# Mutating a nanobody against a NIPSNAP family protein

The surface this nanobody covers is mostly helical, running from an acidic patch across an alanine-rich stretch to aromatic and basic side chains beside neighboring strands. It belongs to a NIPSNAP family protein from Phenylobacterium sp.

Target sequence: MIYELRIYEPVEGRTEALRDRLLNRAMPMMPDHRIEVVAAFTPTPDDGRVVYLCRFEDEDARAAAWAAFAADPRWKSLREETEVDGPLIKTMASTLMRSALSGADKF

Starting nanobody sequence: EVQLQASGGGFVQPGGSLRLSCAASGYTKNLRLIGWFRQAPGKEREFVSAISLRGGGSTYYADSVKGRFTISRDNSKNTVYLQMNSLRAEDTATYYCAPINSNFDPESDLYEKYWGQGTQVTVSS

Modelled complex:
């Protein structure tokens, strides 16, 4: 098992649009491509970012899963629809991680 | 940089079979997987299958092709194959092979830069 922490910084003024696209539109498609979203968060204090944690069997499963998701016509249409006036994401970060706990993870 | 060449397309009747080849050359050090994608006329590209080039060669399939298509590799020839059985009209498309690397990201446009020419598969009675 590996985990991936993903952090999106929205373009100024695009926080609501970014969070809606990710949480309500894109995430429901992720199980179709074997992408398990373990949890999602917004920072406190709220600076407009959105943070989510994914889990995969290994790094190759992760790479194959994101390639399949990126090629989903529903995702391509959604990205085009929501970005007619420019991108929603200013920056993004991804960190691959292993569990540091000695037992099963508490998620 | 890695170069990928897809070949082996053709015309086939429904229920028939074809085997596609993806030959790799150049620098493969950071290449984790090779994937097959397809694009039907007037439609967007979609994922078909992938195989890991490391370890035991784990395989991945889109639900629409699972059980009918088999991806395999021959490391001695630097070639990945897609065996397509029980072909249907909806499998008609241009098929592409492409590298899938660890820095691939769906929020990035970078992955589209690496796709070469495809090979046409036409399933028609």

All structures and binding outcomes here are computed, and none has been checked by experiment. Numbering is sequential along each chain rather than by an antibody scheme. Each design mutates the template, meaning the best binder so far.

1. Binder Arg32, in CDR1, forms salt bridges with target Glu59 and Asp60. Is the Arg32→Lys design worth pursuing for binding? No, it is predicted to bind worse. Lysine keeps the charge but makes no steady target contact, suggesting that the acidic patch suits arginine's longer reach and broader charged group.

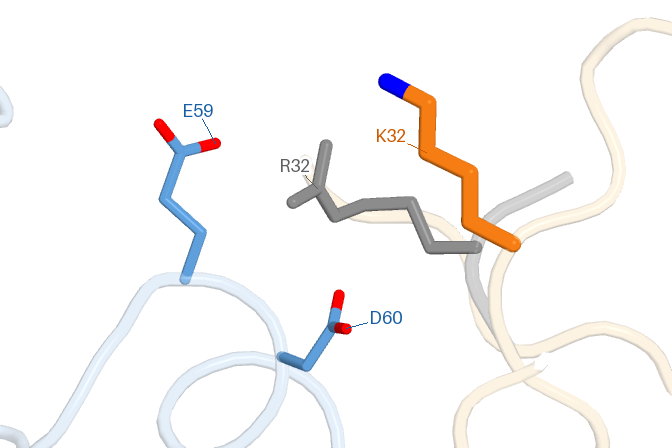
Arg32→Lys beside target Glu59 and Asp60, with the old side chain gray, the new one orange and target residues blue. Throughout, dashed lines are the polar contacts of just the one model drawn; a bond that most other predictions lack is treated as absent in the text.

2. In CDR3, binder Glu107 pairs with target Arg21 and touches Trp75, Ile89 and Met92, but lies near the like-charged Glu83. Binder Glu112 has no steady contact. Is the design with Glu107→Asp and Glu112→Phe a stronger binder than the template? Yes, it is modelled as stronger and becomes the template. Asp107 forms a salt bridge with target Arg6, hydrogen-bonds to Tyr8 and touches Ile89, while Phe112 covers target Ala70 and Ala71. These gains seem to outweigh salt bridges lost elsewhere, though neither mutation can be credited alone.

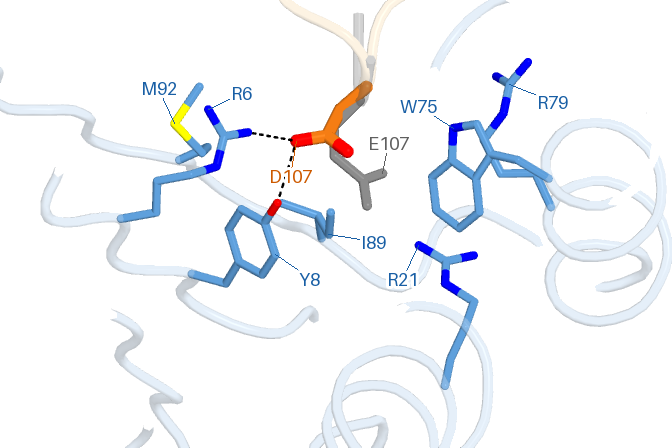
Glu107→Asp among target Arg6, Tyr8, Arg21, Trp75, Arg79, Ile89 and Met92.

3. Binder Leu33, in CDR1, rests against target Asp60, while Thr59 in CDR2 only grazes target Arg34. If we introduce Leu33→Tyr and Thr59→Lys, should we expect the binder to improve? No, expect a steep decline. No reliable binding arrangement emerges, so there are no contacts to explain the loss, and either mutation could be responsible.

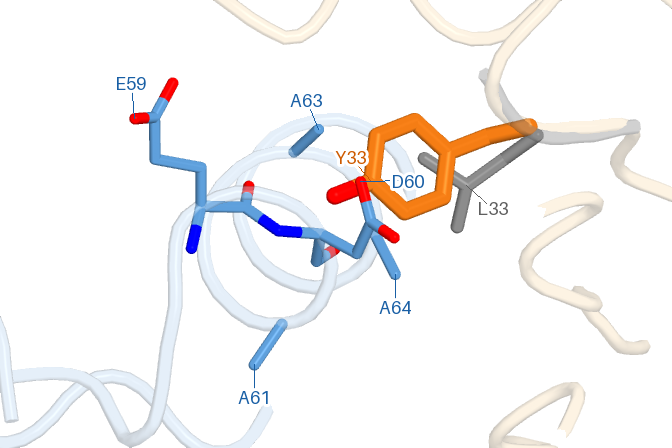
Leu33→Tyr, laid onto the earlier design's pose, near target Glu59, Asp60, Ala61, Ala63 and Ala64.

4. Binder Ser52, in CDR2, hydrogen-bonds to target Asp60. Pro106 in CDR3 sits against target Trp66 and has a backbone hydrogen bond with Trp75. Is binding lower or higher after Ser52→Asn and Pro106→Trp? Predicted binding is much lower. The nanobody cannot be placed with confidence. Replacing a rigid proline with a bulky tryptophan may disrupt the loop, but that effect cannot be separated from the asparagine's.

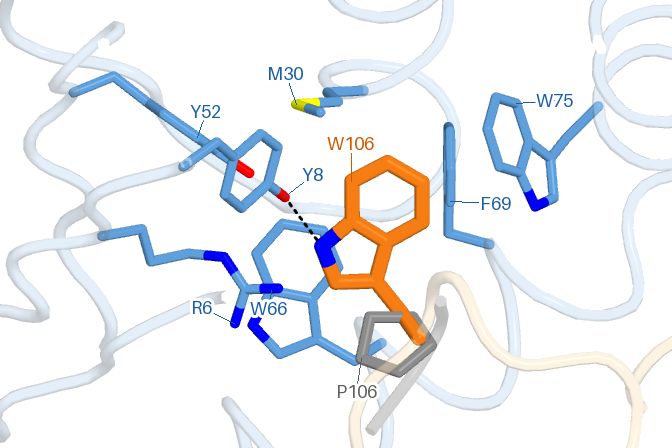
Pro106→Trp among target Arg6, Tyr8, Met30, Tyr52, Trp66, Phe69 and Trp75.

5. Binder Asp107 makes polar contacts with target Arg6 and Tyr8. Could you tell me whether Asp107→Leu improves affinity? No, predicted affinity drops sharply. Leucine nestles against target Tyr8, Trp66, Phe69 and Trp75, and binder Asp105 takes over the pairing with Arg6, but binder Asp109 loses its salt bridge to target Arg79. Fitting a large hydrophobic group among those rings may pull CDR3 out of position.

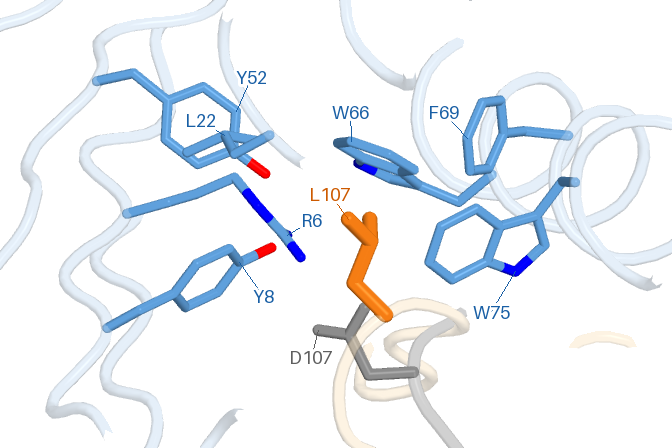
Asp107→Leu among target Arg6, Tyr8, Leu22, Tyr52, Trp66, Phe69 and Trp75.

6. Binder Ile100, in CDR3, lies on target Ala63 and Ala67. Put plainly, does Ile100→Leu help or harm binding? It harms predicted binding greatly. Leucine keeps Ala67 but loses Ala63, and salt bridges gained elsewhere do not compensate. Isoleucine branches closer to the backbone, a shape that probably fits this flat helix face better.

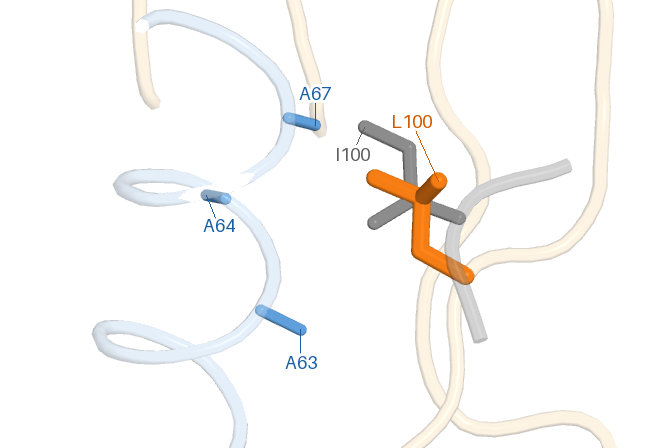
Ile100→Leu beside target Ala63, Ala64 and Ala67.

7. Binder Ser52 both touches and hydrogen-bonds to target Asp60. Is the Ser52→Thr design worth pursuing? No, it is computed to bind worse. Threonine still touches Asp60, but the hydrogen bond disappears. Its extra methyl group may leave too little room to aim the hydroxyl at the carboxylate.

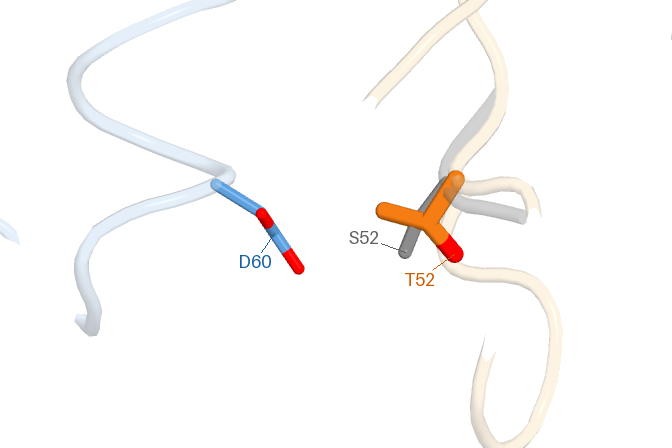
Ser52→Thr beside target Asp60.

8. Binder Asn101, in CDR3, only brushes target Ala63. Is the Asn101→Tyr design a stronger binder than the template? Yes, it is predicted to be stronger, and the mutation is carried forward. Tyrosine makes equally little contact, but binder Arg32 now lies against target Glu59 and Asp60 and regains a salt bridge to Glu59 lost in design 2. The benefit may be indirect, through the way the loops settle.

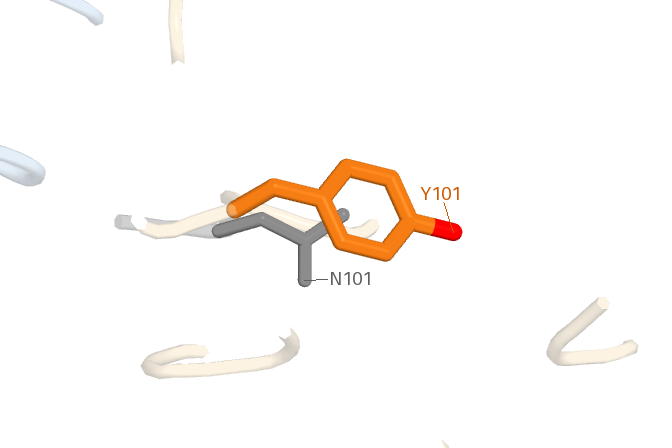
Asn101→Tyr, with no target residue close enough to be drawn.

9. Binder Ile100 covers the methyl groups of target Ala63 and Ala67. If we introduce Ile100→Arg, should we expect an improvement? No, expect a large decline. The prediction yields no trustworthy placement of the binder. A long, charged side chain is probably a poor match for a close-fitting nonpolar patch.

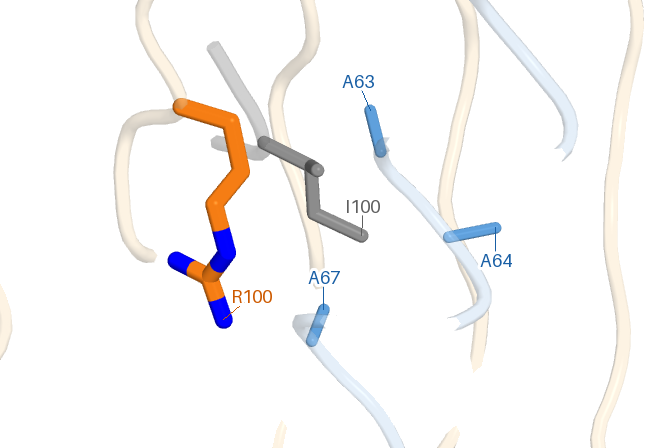
Ile100→Arg with target Ala63, Ala64 and Ala67.

10. Binder Ser102, in CDR3, has a backbone hydrogen bond with target Arg62. Is binding lower or higher after Ser102→Ala? Neither; predicted binding is essentially the same, and the template keeps serine. Alanine preserves the backbone bond, which suggests that the hydroxyl contributes little.

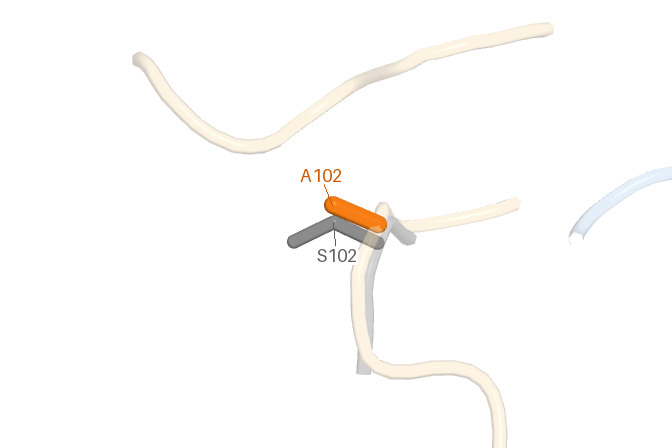
Ser102→Ala, with no target residue near enough to be shown.

11. Binder Asp107 engages target Arg6, Tyr8 and Ile89. Could you say whether Asp107→Phe improves affinity? No, modelled affinity drops. The ring makes extensive contact with target Tyr8, Leu22, Ala26, Met30, Trp66, Phe69, Trp75 and Ile89. As with leucine, however, the bridge between binder Asp109 and target Arg79 breaks, so the added burial may come at the expense of the surrounding loop.

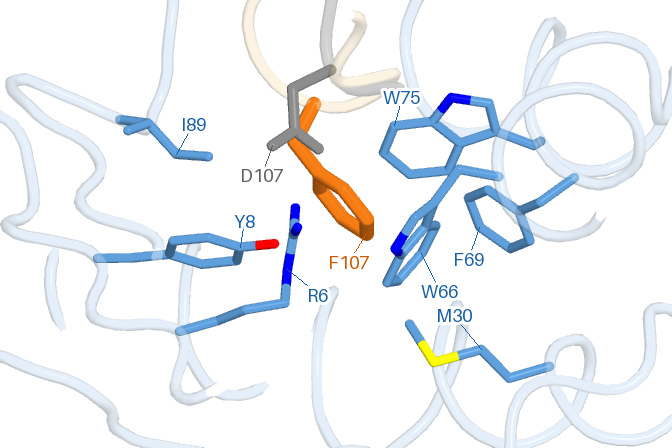
Asp107→Phe among target Arg6, Tyr8, Met30, Trp66, Phe69, Trp75 and Ile89.

12. Binder Ser52 offers target Asp60 a hydrogen bond from a very short side chain. Does Ser52→Gln help or harm binding? It does great harm in the prediction. Glutamine still touches and hydrogen-bonds to Asp60, so the contacts do not explain the loss. Its greater length may be hard to accommodate.

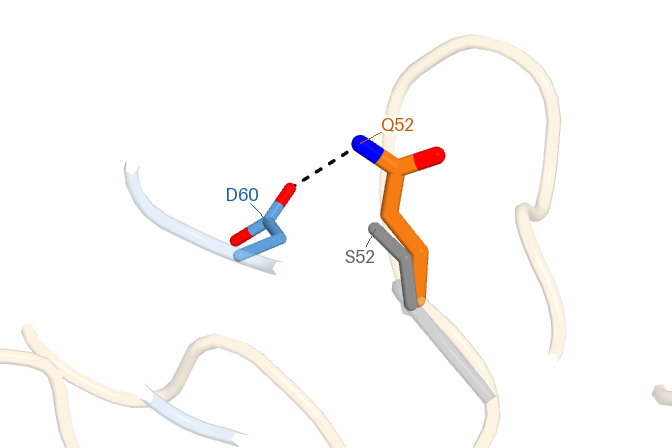
Ser52→Gln beside target Asp60.

13. In the current template, binder Leu33 spans target Asp60, Ala63 and Ala64. Is the Leu33→Ile design worth pursuing? No, it is expected to bind worse. Isoleucine retains only Asp60, and neighboring binder Arg32 loses contacts with target Glu59 and Asp60. Leucine's more distant branch point seems to reach the alanines better.

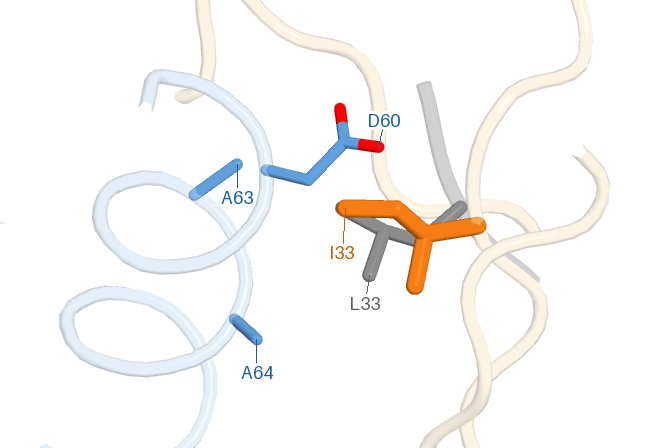
Leu33→Ile beside target Asp60, Ala63 and Ala64.

14. Binder Ser52 hydrogen-bonds to the negatively charged target Asp60. Is the Ser52→Lys design a stronger binder than the template? No, it is predicted to be far weaker. Lysine does form a salt bridge with Asp60, while binder Leu33 loses touch with target Ala63. Together with threonine and glutamine, this suggests that small size matters more here than complementary charge.

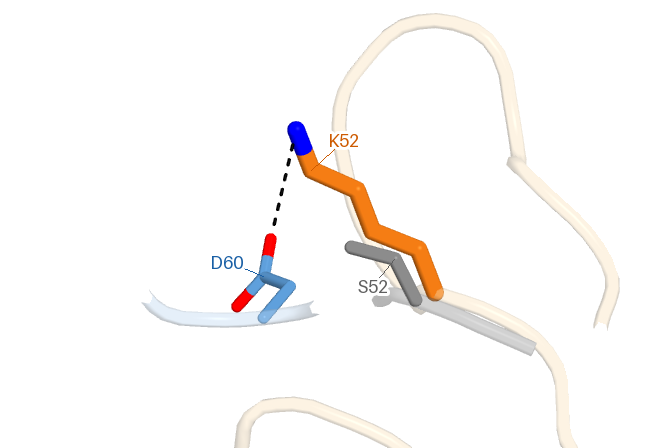
Ser52→Lys beside target Asp60.

15. Binder Phe104, in CDR3, leans on target Trp66, Ala67 and Ala70. If we introduce Phe104→Val, should we expect the binder to improve? Yes, improvement is expected, and this design becomes the template. Valine touches target Ala63, Trp66 and Ala67, while binder Pro106 picks up Ala70. A compact hydrophobic side chain may let the loop sit more snugly on the helix.

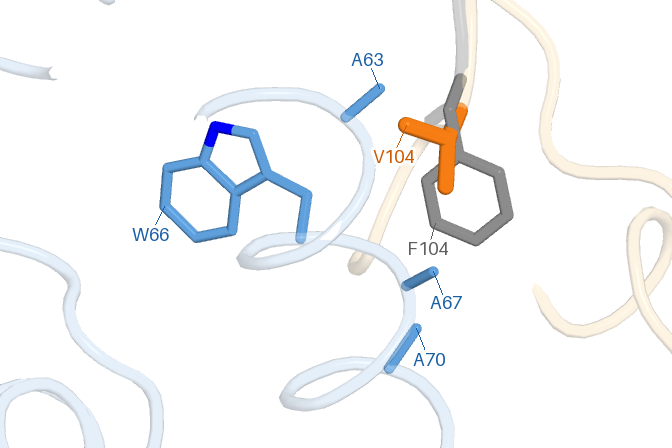
Phe104→Val beside target Ala63, Trp66, Ala67 and Ala70.

16. Binder Leu33 lies across target Asp60, Ala63 and Ala64. Is binding lower or higher after Leu33→Ser? Computed binding is much lower. Serine scarcely reaches Asp60 and loses both alanines. It is probably too small and polar to replace leucine's packing, even though binder Arg32 and Ile100 take up those alanine contacts.

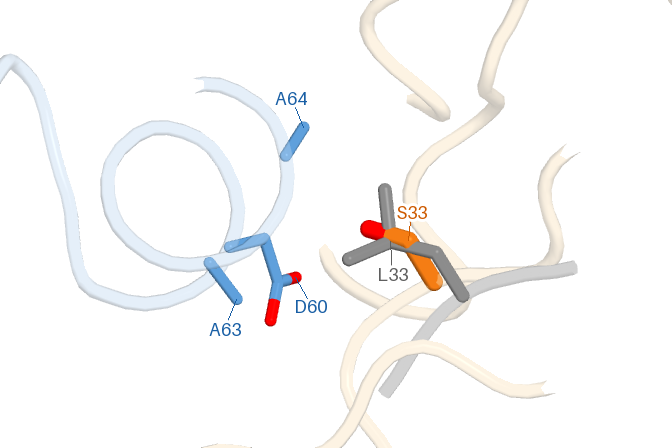
Leu33→Ser beside target Asp60, Ala63 and Ala64.

17. Binder Tyr101 skims target Ala63, and Asp105, also in CDR3, has only marginal contact with target Arg6 and Met92. Could you tell me whether Tyr101→Ala with Asp105→Leu improves affinity? No, predicted affinity falls steeply. Ala101 stays peripheral and Leu105 meets target Met92, but binder Arg32, Leu33 and Val104 each lose some packing. The mutated positions may support the loops' shape, though their effects cannot be separated here.

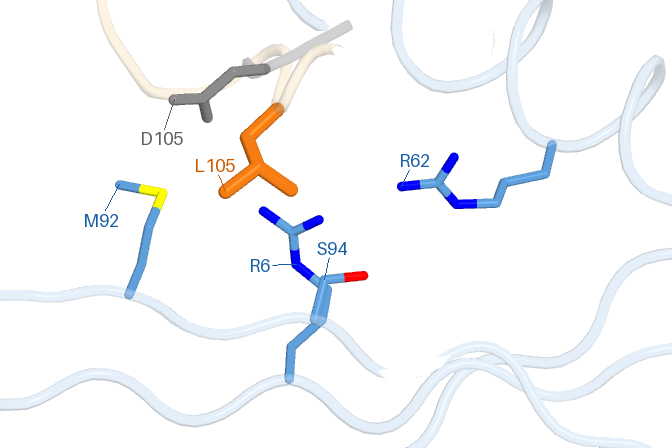
Asp105→Leu among target Arg6, Arg62, Met92 and Ser94.

18. Binder Asp107 pairs with target Arg6, hydrogen-bonds to Tyr8 and touches Ile89. In plain terms, does Asp107→Thr help or harm binding? Neither, really, in the prediction, so aspartate stays. Threonine keeps Ile89 and gains a backbone hydrogen bond with target Arg79, while binder Asp105 pairs with Arg6. The salt bridge from binder Asp109 survives, as it does not with leucine or phenylalanine, suggesting that a small polar residue suffices even without a charge.

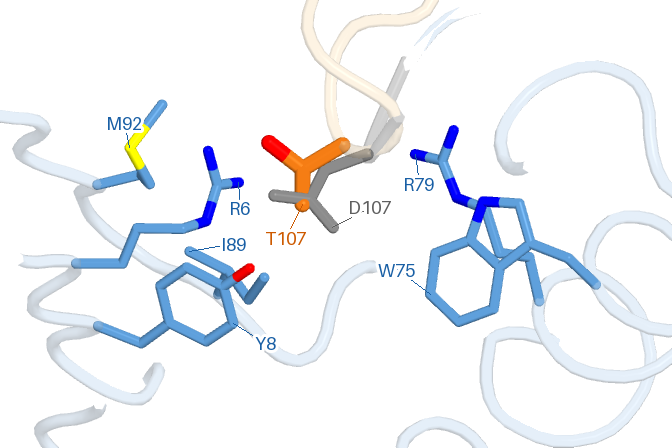
Asp107→Thr among target Arg6, Tyr8, Trp75, Arg79, Ile89 and Met92.

The best design overall is design 15, which carries Asn101→Tyr, Phe104→Val, Glu107→Asp and Glu112→Phe. It is predicted to bind far better than the starting nanobody, with a confidently modelled interface.

Final sequence: EVQLQASGGGFVQPGGSLRLSCAASGYTKNLRLIGWFRQAPGKEREFVSAISLRGGGSTYYADSVKGRFTISRDNSKNTVYLQMNSLRAEDTATYYCAPIYSNVDPDSDLYFKYWGQGTQVTVSS

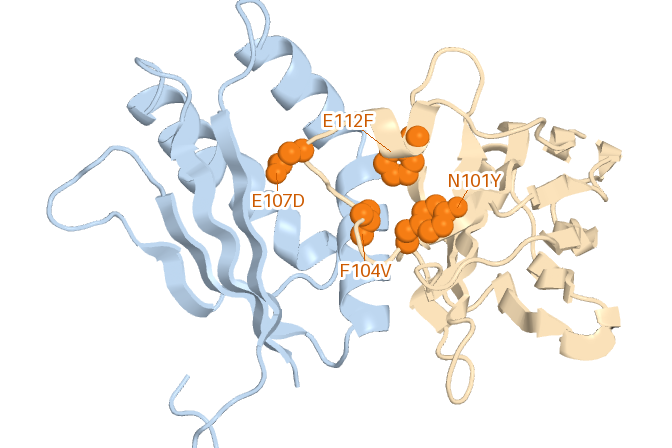
The whole final complex, with the target pale blue, the binder pale orange and the side chains that differ from the start as orange spheres.

At the target's acidic patch, Glu59 and Asp60, the predictions favor binder Arg32 for salt bridges and the small Ser52 for a hydrogen bond. Along the alanine-rich helix they favor hydrophobic binder side chains of particular shapes: leucine at 33, isoleucine at 100 and valine at 104. Binder Phe112 and the framework residues Phe37, Phe47 and Tyr60 also cover this face, though none is tested alone. Tyrosine is preferred to asparagine at binder position 101 despite little direct contact, and position 102 accepts serine or alanine.

Toward the target's aromatic and basic residues, the favored arrangement has binder Pro106 against the rings, a small polar residue such as aspartate or threonine at 107, and Asp109 paired with target Arg79. The predictions argue against lysine at binder position 32, larger residues at 52, serine at 33, arginine at 100 and bulky hydrophobic groups at 107. Even exchanging leucine and isoleucine at 33 or 100 is disfavored, so this surface appears to reward close fit more than added contact or charge.